Designing a minibinder against a bacterial non-canonical purine NTP pyrophosphatase

This site on a bacterial non-canonical purine NTP pyrophosphatase posed a problem of mixed chemistry. Its loops presented aromatic rings, prolines and a methionine alongside charged side chains and exposed backbone. A helical binder had to cover the nonpolar surface while leaving the polar groups with partners, since burying an unpaired charge or hydrogen-bonding group is costly.

Target sequence: MKVLLASGNPGKIEEYTKFLSEAGIEIETLKSLDIKNGFEERGQTFTENAQGKAIYYYQIAKIPTIAEDSGLEIDYLNGEPGVKSRRWLGYTLSDEEALRLLKEKIQHIPPNKRSARFTAVTCLVKSEKEIHTVHHAITGQLTDEVNKYFPPGFPYRALFIENTFRKYLMDLSEDEYSQINHRKKNIEEIIKYL

Starting binder, 89 residues: SILSAIIKLYVALNTDVSPEEREKILKKVLALANDVIKNSDSDEEKRLMRKLKMYVIYLLETGEITPYVVKAIGDIIIDHYEIRQKLSQ

Computed backbone of the complex, before any changes:
């Protein structure tokens, strides 16, 4: 079975490809199918963006299609940045800009009200009438101490302590991360429909 | 040998080496980091090498040299030296 992974994000492509191929599912990408059409995210929720993206690319490729929308949600800021995580100021932020901005915002959040989460919503369009959407999150607390190591392209992780092991995500072992990996949990649920 | 390779990478990121020479250095660092992960008796050293690999793979895939990535490689040099000092006690 072939499934289109409708993402241009290398980190998402790597994780989805890893777990889907372990389940015996053959992966196509936007690049492998030479799909150059862009999708403009206009939704107000991760679900709207994930579903819109999956439906859009399904209609182009005509094979089962998976898409994701994900980001940081800060409770004190009413879920911001949310769907705008990569574009909090209206334009794509560099890692340095994103980190500086989040650190500044944390200064205005009381220490005991810094709950936050990384949310991922995954949508599978299996056919025109069969659409599945799942979501998971890594819950945690914002901190004002910047971790010296974080994955390039994921700057907000440098200011976030997850709730299960009470560590920066970057400092988790593979086994620890595997237990809380929201994207892995989404994939495990979504493949049950394939 | 891994520490000297990381130092060579750090110097290459701060100087005007060709993309081809940089890729050669990156591939050597990646191979040595994999060897350390496989063979080291130190969980702390293995974890640091996994962080190193992440930056090396990023540099290989994107070619993007940012101040943050350069600083992170420098911090790994310091952290690895400290781990090796602990192991020698």

The structures and outcomes described here were all computed rather than measured, and real binding may differ.

The starting binder met the target with its third and fourth helices. Binder residues Leu48, Lys51, Tyr55, Ala72, Asp75, Ile76 and Asp79 surrounded the target's Tyr149, while the binder's Met54 lay against target Pro151, Pro152 and Met170. Salt bridges joined binder Lys51 to target Asp171 and binder Asp79 to target Lys148. Each trial was made on, and compared with, the best design so far, here called the working design.

Trial 1. Binder Tyr58 and Tyr68 were both changed to Glu. I'd call the pair a heavy loss for predicted binding. Tyr58 had rested on the target's Pro152, and Tyr68 had lain against the target's Phe150 and hydrogen-bonded to its backbone. The variant could not be placed reliably, so its contacts were unknown. Trading two rings for two charges probably suited this nonpolar patch poorly, but this trial could not divide the blame.

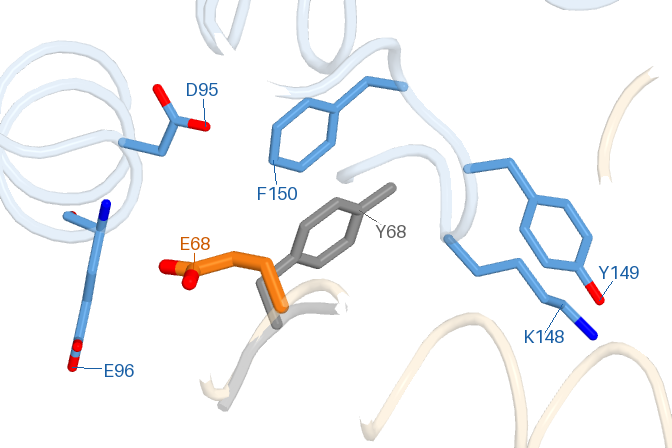
Binder Tyr68 to Glu, overlaid on the earlier pose, with the old side chain gray, the new one orange, and target Asp95, Glu96, Lys148, Tyr149 and Phe150 blue. Throughout, dashed lines are the polar contacts of just the one model drawn; only those that persist from model to model count as bonds in the text.

Trial 2. Following the change of binder Tyr58 to Glu alone, the target was predicted to be bound far worse than by the working design. The glutamate still reached the target's Pro152, so contact in itself was not enough. An aromatic ring offers proline a broad, flat face, whereas a carboxylate prefers water, which likely explained the loss.

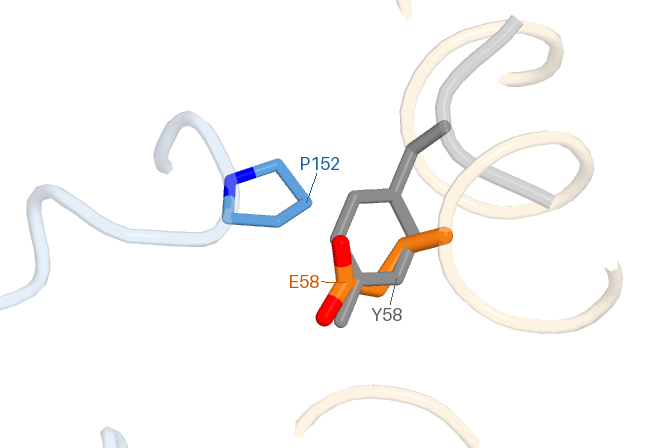
Binder Tyr58 to Glu, beside target Pro152.

Trial 3. The variant with binder Tyr58 to Ile and Asp75 to Leu was dropped, with weaker binding expected. Ile58 stayed against the target's Pro152. Like the aspartate before it, Leu75 touched target Lys148 and Tyr149 and hydrogen-bonded to the latter through its own backbone. With the contacts unchanged, the cost may have come from losing the ring, the negative charge near Lys148, or both.

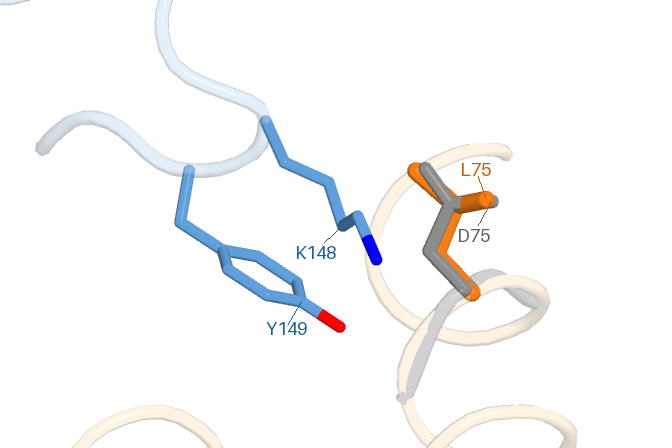
Binder Asp75 to Leu, beside target Lys148 and Tyr149.

Trial 4. Binder Tyr55 was changed to Phe and Tyr58 to Val. I'd count this as a loss for modelled binding. Phe55 still lay against target Tyr149 and Pro152, but without a hydroxyl it lost the hydrogen bond to the backbone of target Phe150. Val58 met Pro152 with a smaller side chain than before. Either the missing bond or the reduced cover could have been responsible.

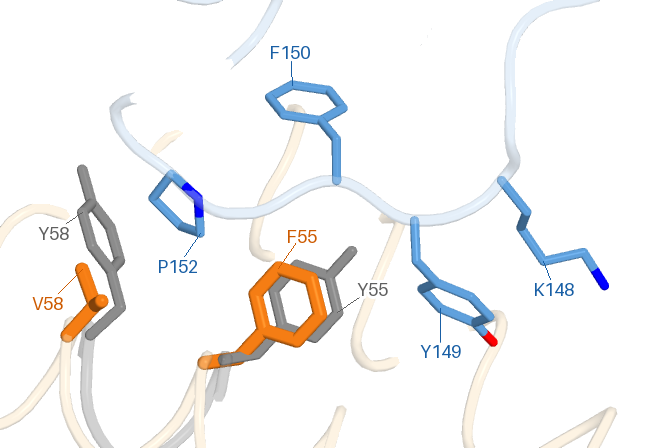
Binder Tyr55 to Phe and Tyr58 to Val, with target Lys148, Tyr149, Phe150 and Pro152.

Trial 5. After binder Ala72 was changed to Met and Ile76 to Phe, predicted binding fell far below that of the working design. Both original residues had touched the target's Tyr149, and the backbone of Ile76 had hydrogen-bonded to it. No dependable arrangement emerged for the variant. Two larger side chains may have crowded the space that the target's ring occupied.

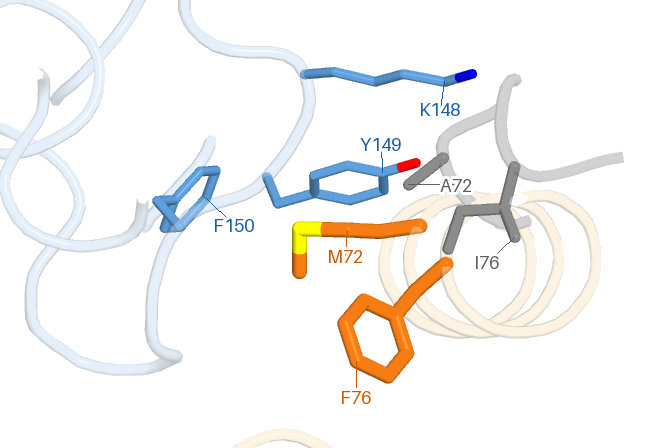
Binder Ala72 to Met and Ile76 to Phe, with target Lys148, Tyr149 and Phe150.

Trial 6. The binder Asp79 to Asn variant was discarded, as it was computed to bind far worse. Asp79 had made both a salt bridge with target Lys148 and a hydrogen bond to target Tyr149, and with asparagine the binder's position became uncertain. Because asparagine is nearly the same size and can still form hydrogen bonds, the negative charge was probably what mattered.

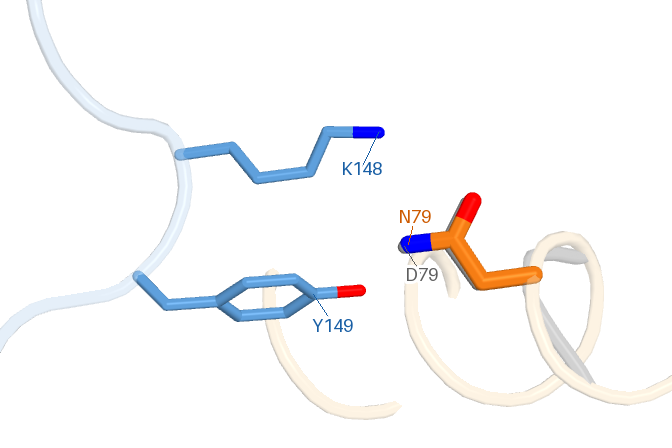
Binder Asp79 to Asn, overlaid on the earlier pose, with target Lys148 and Tyr149.

Trial 7. Binder Tyr55 was changed to Phe and Tyr58 to Ala. I'd call this a large setback for predicted binding. No trustworthy pose was found, but Phe55 lacked the hydroxyl that had bonded to the backbone of target Phe150, and Ala58 had little with which to cover target Pro152. This variant differed from the milder loss of trial 4 only in having alanine for valine, suggesting that nonpolar bulk at position 58 counted.

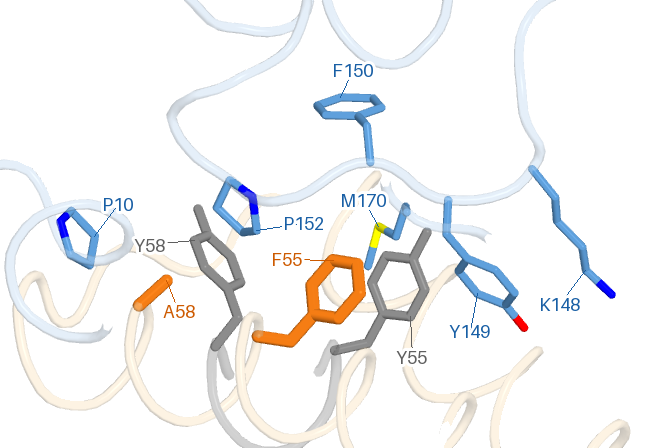
Binder Tyr55 to Phe and Tyr58 to Ala, with target Pro10, Tyr149, Phe150, Pro152 and Met170.

Trial 8. Following binder Tyr68 to His, the target was expected to be bound better than by the working design. Histidine preserved both the contact with target Phe150 and the hydrogen bond to its backbone, and its own backbone gained a hydrogen bond to target Glu96. The smaller ring may have let this end of the fourth helix settle more comfortably. His68 was carried forward.

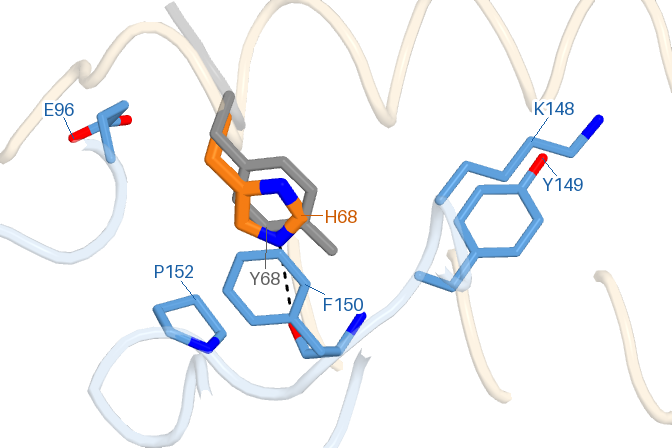
Binder Tyr68 to His, with target Glu96, Tyr149, Phe150 and Pro152.

Trial 9. The binder Asp75 to Glu variant brought no real gain or loss in predicted binding. It kept the contacts with target Lys148 and Tyr149, and its longer side chain added a salt bridge to Lys148. That lysine already had a partner in binder Asp79, so a second may have been worth little. Asp75 stayed.

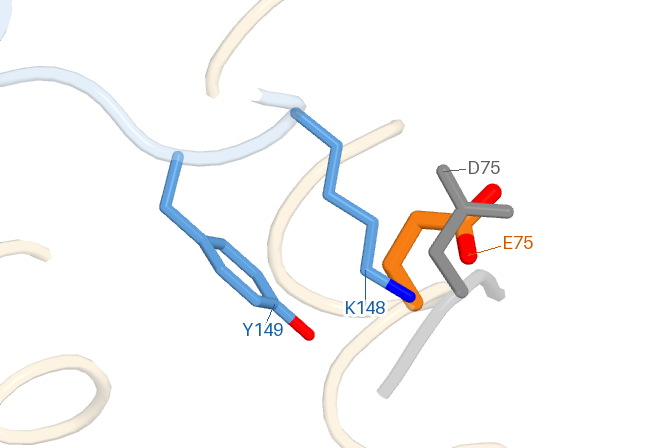
Binder Asp75 to Glu, beside target Lys148 and Tyr149.

Trial 10. Binder Tyr55 was changed to Leu and His68 to Arg. I'd judge the pair a severe loss for computed binding. Both original rings had lain against the target's loop and hydrogen-bonded to the backbone of its Phe150, whereas the variant could not be positioned with confidence. Leucine's side chain cannot make such a bond, and arginine is long and flexible, so either change might have unsettled the fit.

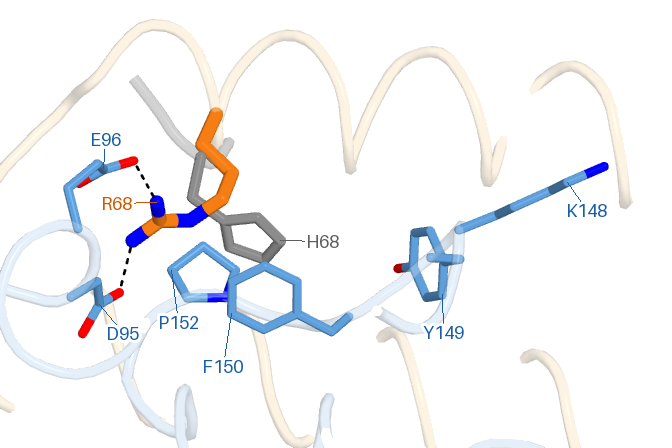
Binder His68 to Arg, with target Asp95, Glu96, Tyr149, Phe150 and Pro152.

Trial 11. With binder Thr66 changed to Ser, the target was predicted to be bound about as well as before. This loop position only grazed target Glu96 with either side chain, so the lost methyl group probably had little to do at the interface. Thr66 was retained.

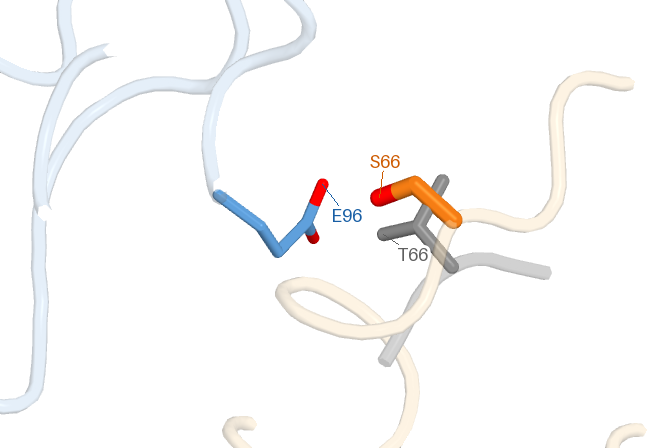
Binder Thr66 to Ser, near target Glu96.

Trial 12. The binder Thr66 to Leu variant came out about level in modelled binding and was not adopted. Leucine brushed target Asp95 and Pro152 in place of Glu96. Nearby, binder His68 gained contact with both residues and a hydrogen bond to Asp95, but gave up its bond to the backbone of target Phe150. These shifts may have cancelled out.

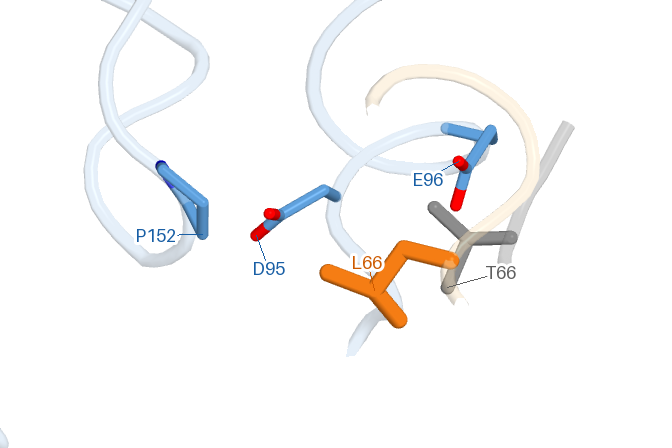
Binder Thr66 to Leu, with target Asp95, Glu96 and Pro152.

Trial 13. Binder Arg47 and Val69 were both changed to Ile. I'd call the pair a winner for predicted binding. Arg47 had made no lasting contact, whereas Ile47 lay along target Asp171, Leu172 and Ser173. Ile69, one carbon larger than valine, turned a glancing touch on target Pro152 into firm contact. Binder Arg50 also gained a salt bridge with target Glu174, while binder Pro67 lost its packing against target Glu96 and His68 its hydrogen bond to it. The gains apparently outweighed the losses, though neither change was tested alone. Both entered the working design.

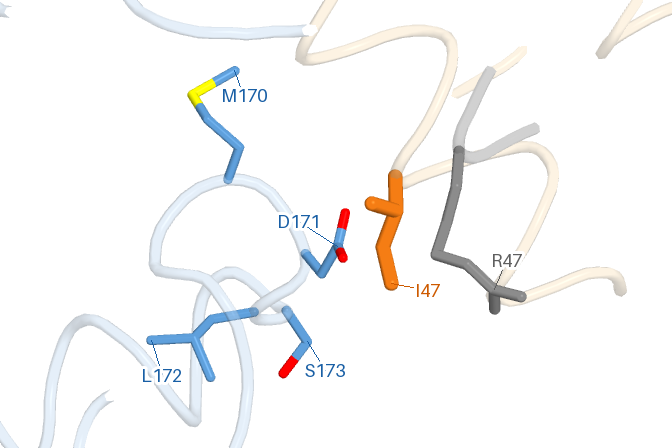
Binder Arg47 to Ile, with target Met170, Asp171, Leu172 and Ser173.

Trial 14. Following binder Lys51 to Phe and Tyr58 to Glu, the target was expected to be bound far more weakly. Phe51 touched target Tyr149, Phe150 and Met170 but could not replace the salt bridge to Asp171, and Glu58 remained on target Pro152. Binder Ile47 lost contact with target Ser173, Ile69 left Pro152, and His68 lost its bond to the Phe150 backbone. Since Glu58 alone had been very damaging in trial 2, the effect of Phe51 remained unclear.

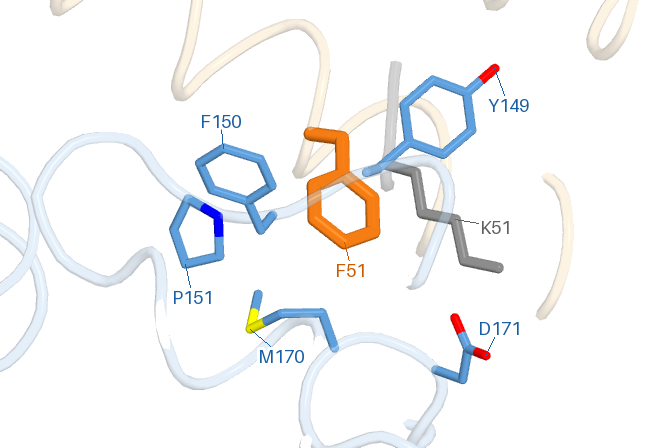
Binder Lys51 to Phe, with target Tyr149, Phe150, Pro151, Met170 and Asp171.

Trial 15. The variant returning binder Ile47 to Arg and His68 to Tyr was rejected, with much poorer binding predicted. Arg47 gave up the contacts with target Asp171, Leu172 and Ser173, while Tyr68 engaged target Phe150 just as histidine had. The result agreed with trials 8 and 13 and showed that Ile69, still present, could not sustain the gains by itself.

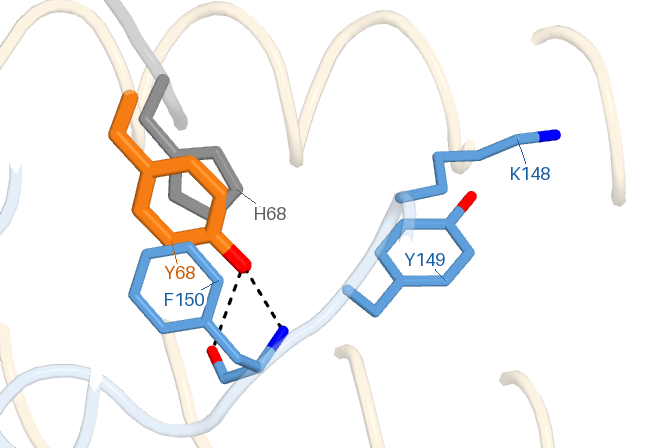
Binder His68 to Tyr, with target Lys148, Tyr149 and Phe150.

Trial 16. Binder Lys51 and Ala72 were both changed to Trp. I'd rate this a major loss for expected binding. Both tryptophans touched target Tyr149 and Phe150, and they hydrogen-bonded to the target's backbone, Trp51 at Met170 and Trp72 at Lys148. However, the salt bridges to target Asp171 and Glu174 disappeared. Binder Arg50 turned to the backbone of target Leu172, and binder His68 left target Phe150 for Glu96. The large rings seemed to make their new contacts at the expense of more valuable ones.

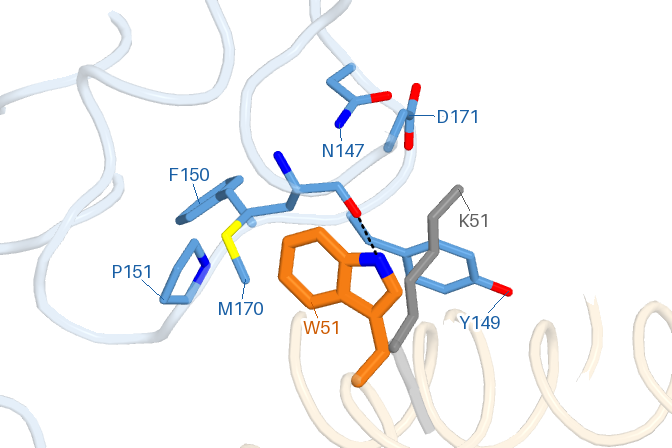
Binder Lys51 to Trp, with target Tyr149, Phe150, Pro151, Met170 and Asp171.

Trial 17. After binder Arg50 was changed to Lys and Tyr55 to Phe, computed binding was far worse than for the working design. Lys50 kept the salt bridge with target Glu174, and binder His68 gained contact with target Tyr149. Phe55 stayed on target Tyr149 and Pro152 but again lacked the bond to the Phe150 backbone. The missing hydroxyl was the likelier cause, although a cost from the lysine could not be excluded.

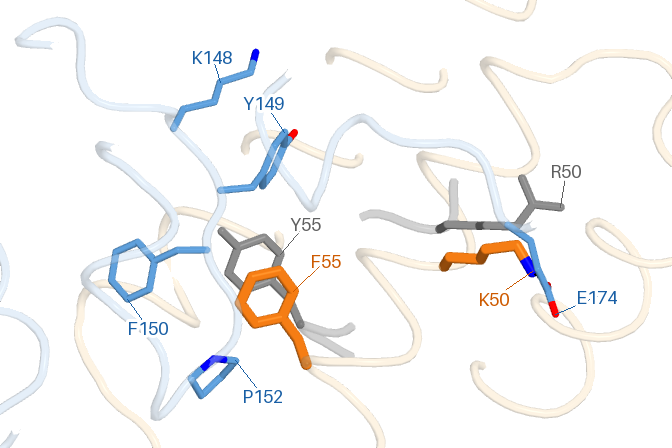
Binder Arg50 to Lys and Tyr55 to Phe, with target Tyr149, Phe150, Pro152 and Glu174.

Trial 18. The variant with binder Lys28 to Glu and Glu61 to Ala was a keeper, predicted to bind better. Position 28, on the second helix, had no consistent target contact in either form. Glu61 had only skimmed target Pro10, whereas Ala61 sat against it, and binder Ile57 gained contact with target Glu14. A small nonpolar residue may have let the third helix approach more closely, but a longer-range effect of the charge reversal was also possible. Both changes were kept.

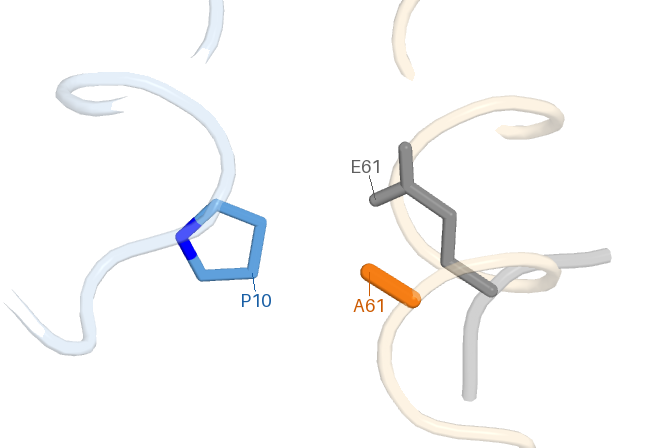
Binder Glu61 to Ala, beside target Pro10.

The design from trial 18 was the best overall, with a confidently modelled interface and far better predicted binding than the start. It carried Lys28 to Glu, Arg47 to Ile, Glu61 to Ala, Tyr68 to His and Val69 to Ile.

Final binder: SILSAIIKLYVALNTDVSPEEREKILKEVLALANDVIKNSDSDEEKILMRKLKMYVIYLLATGEITPHIVKAIGDIIIDHYEIRQKLSQ

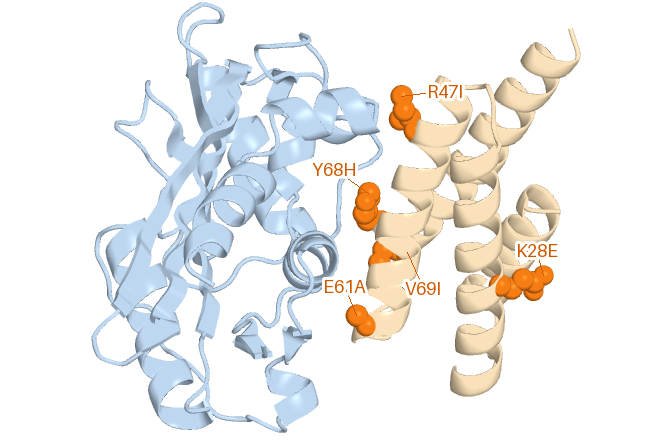
The final complex, with the target pale blue, the binder pale orange, and side chains that differ from the start as orange spheres.

The predictions favored a binder that enclosed the target's loop from Lys148 to Pro152 and met its polar groups as well as its rings. On the binder, the clearest preferences were for Tyr58 against target Pro152 and a negatively charged Asp79 beside target Lys148 and Tyr149. Binder Tyr55 and a compact His68 supplied hydrogen bonds to the backbone of target Phe150, although Tyr55 was never changed alone and the His68 bond appeared exchangeable.

Around that core, the favored binder had isoleucines at 47 and 69, an alanine at 61 facing target Pro10, and positive side chains at 50 and 51 paired with target Glu174 and Asp171, all supported only by combined changes. Binder position 66 tolerated serine or leucine, and position 75 either acid. The predictions argued against putting glutamate or a very small residue at 58, neutralizing 79, removing the hydroxyl at 55, or combining bulky replacements at 51, 72 and 76 around the target's Tyr149.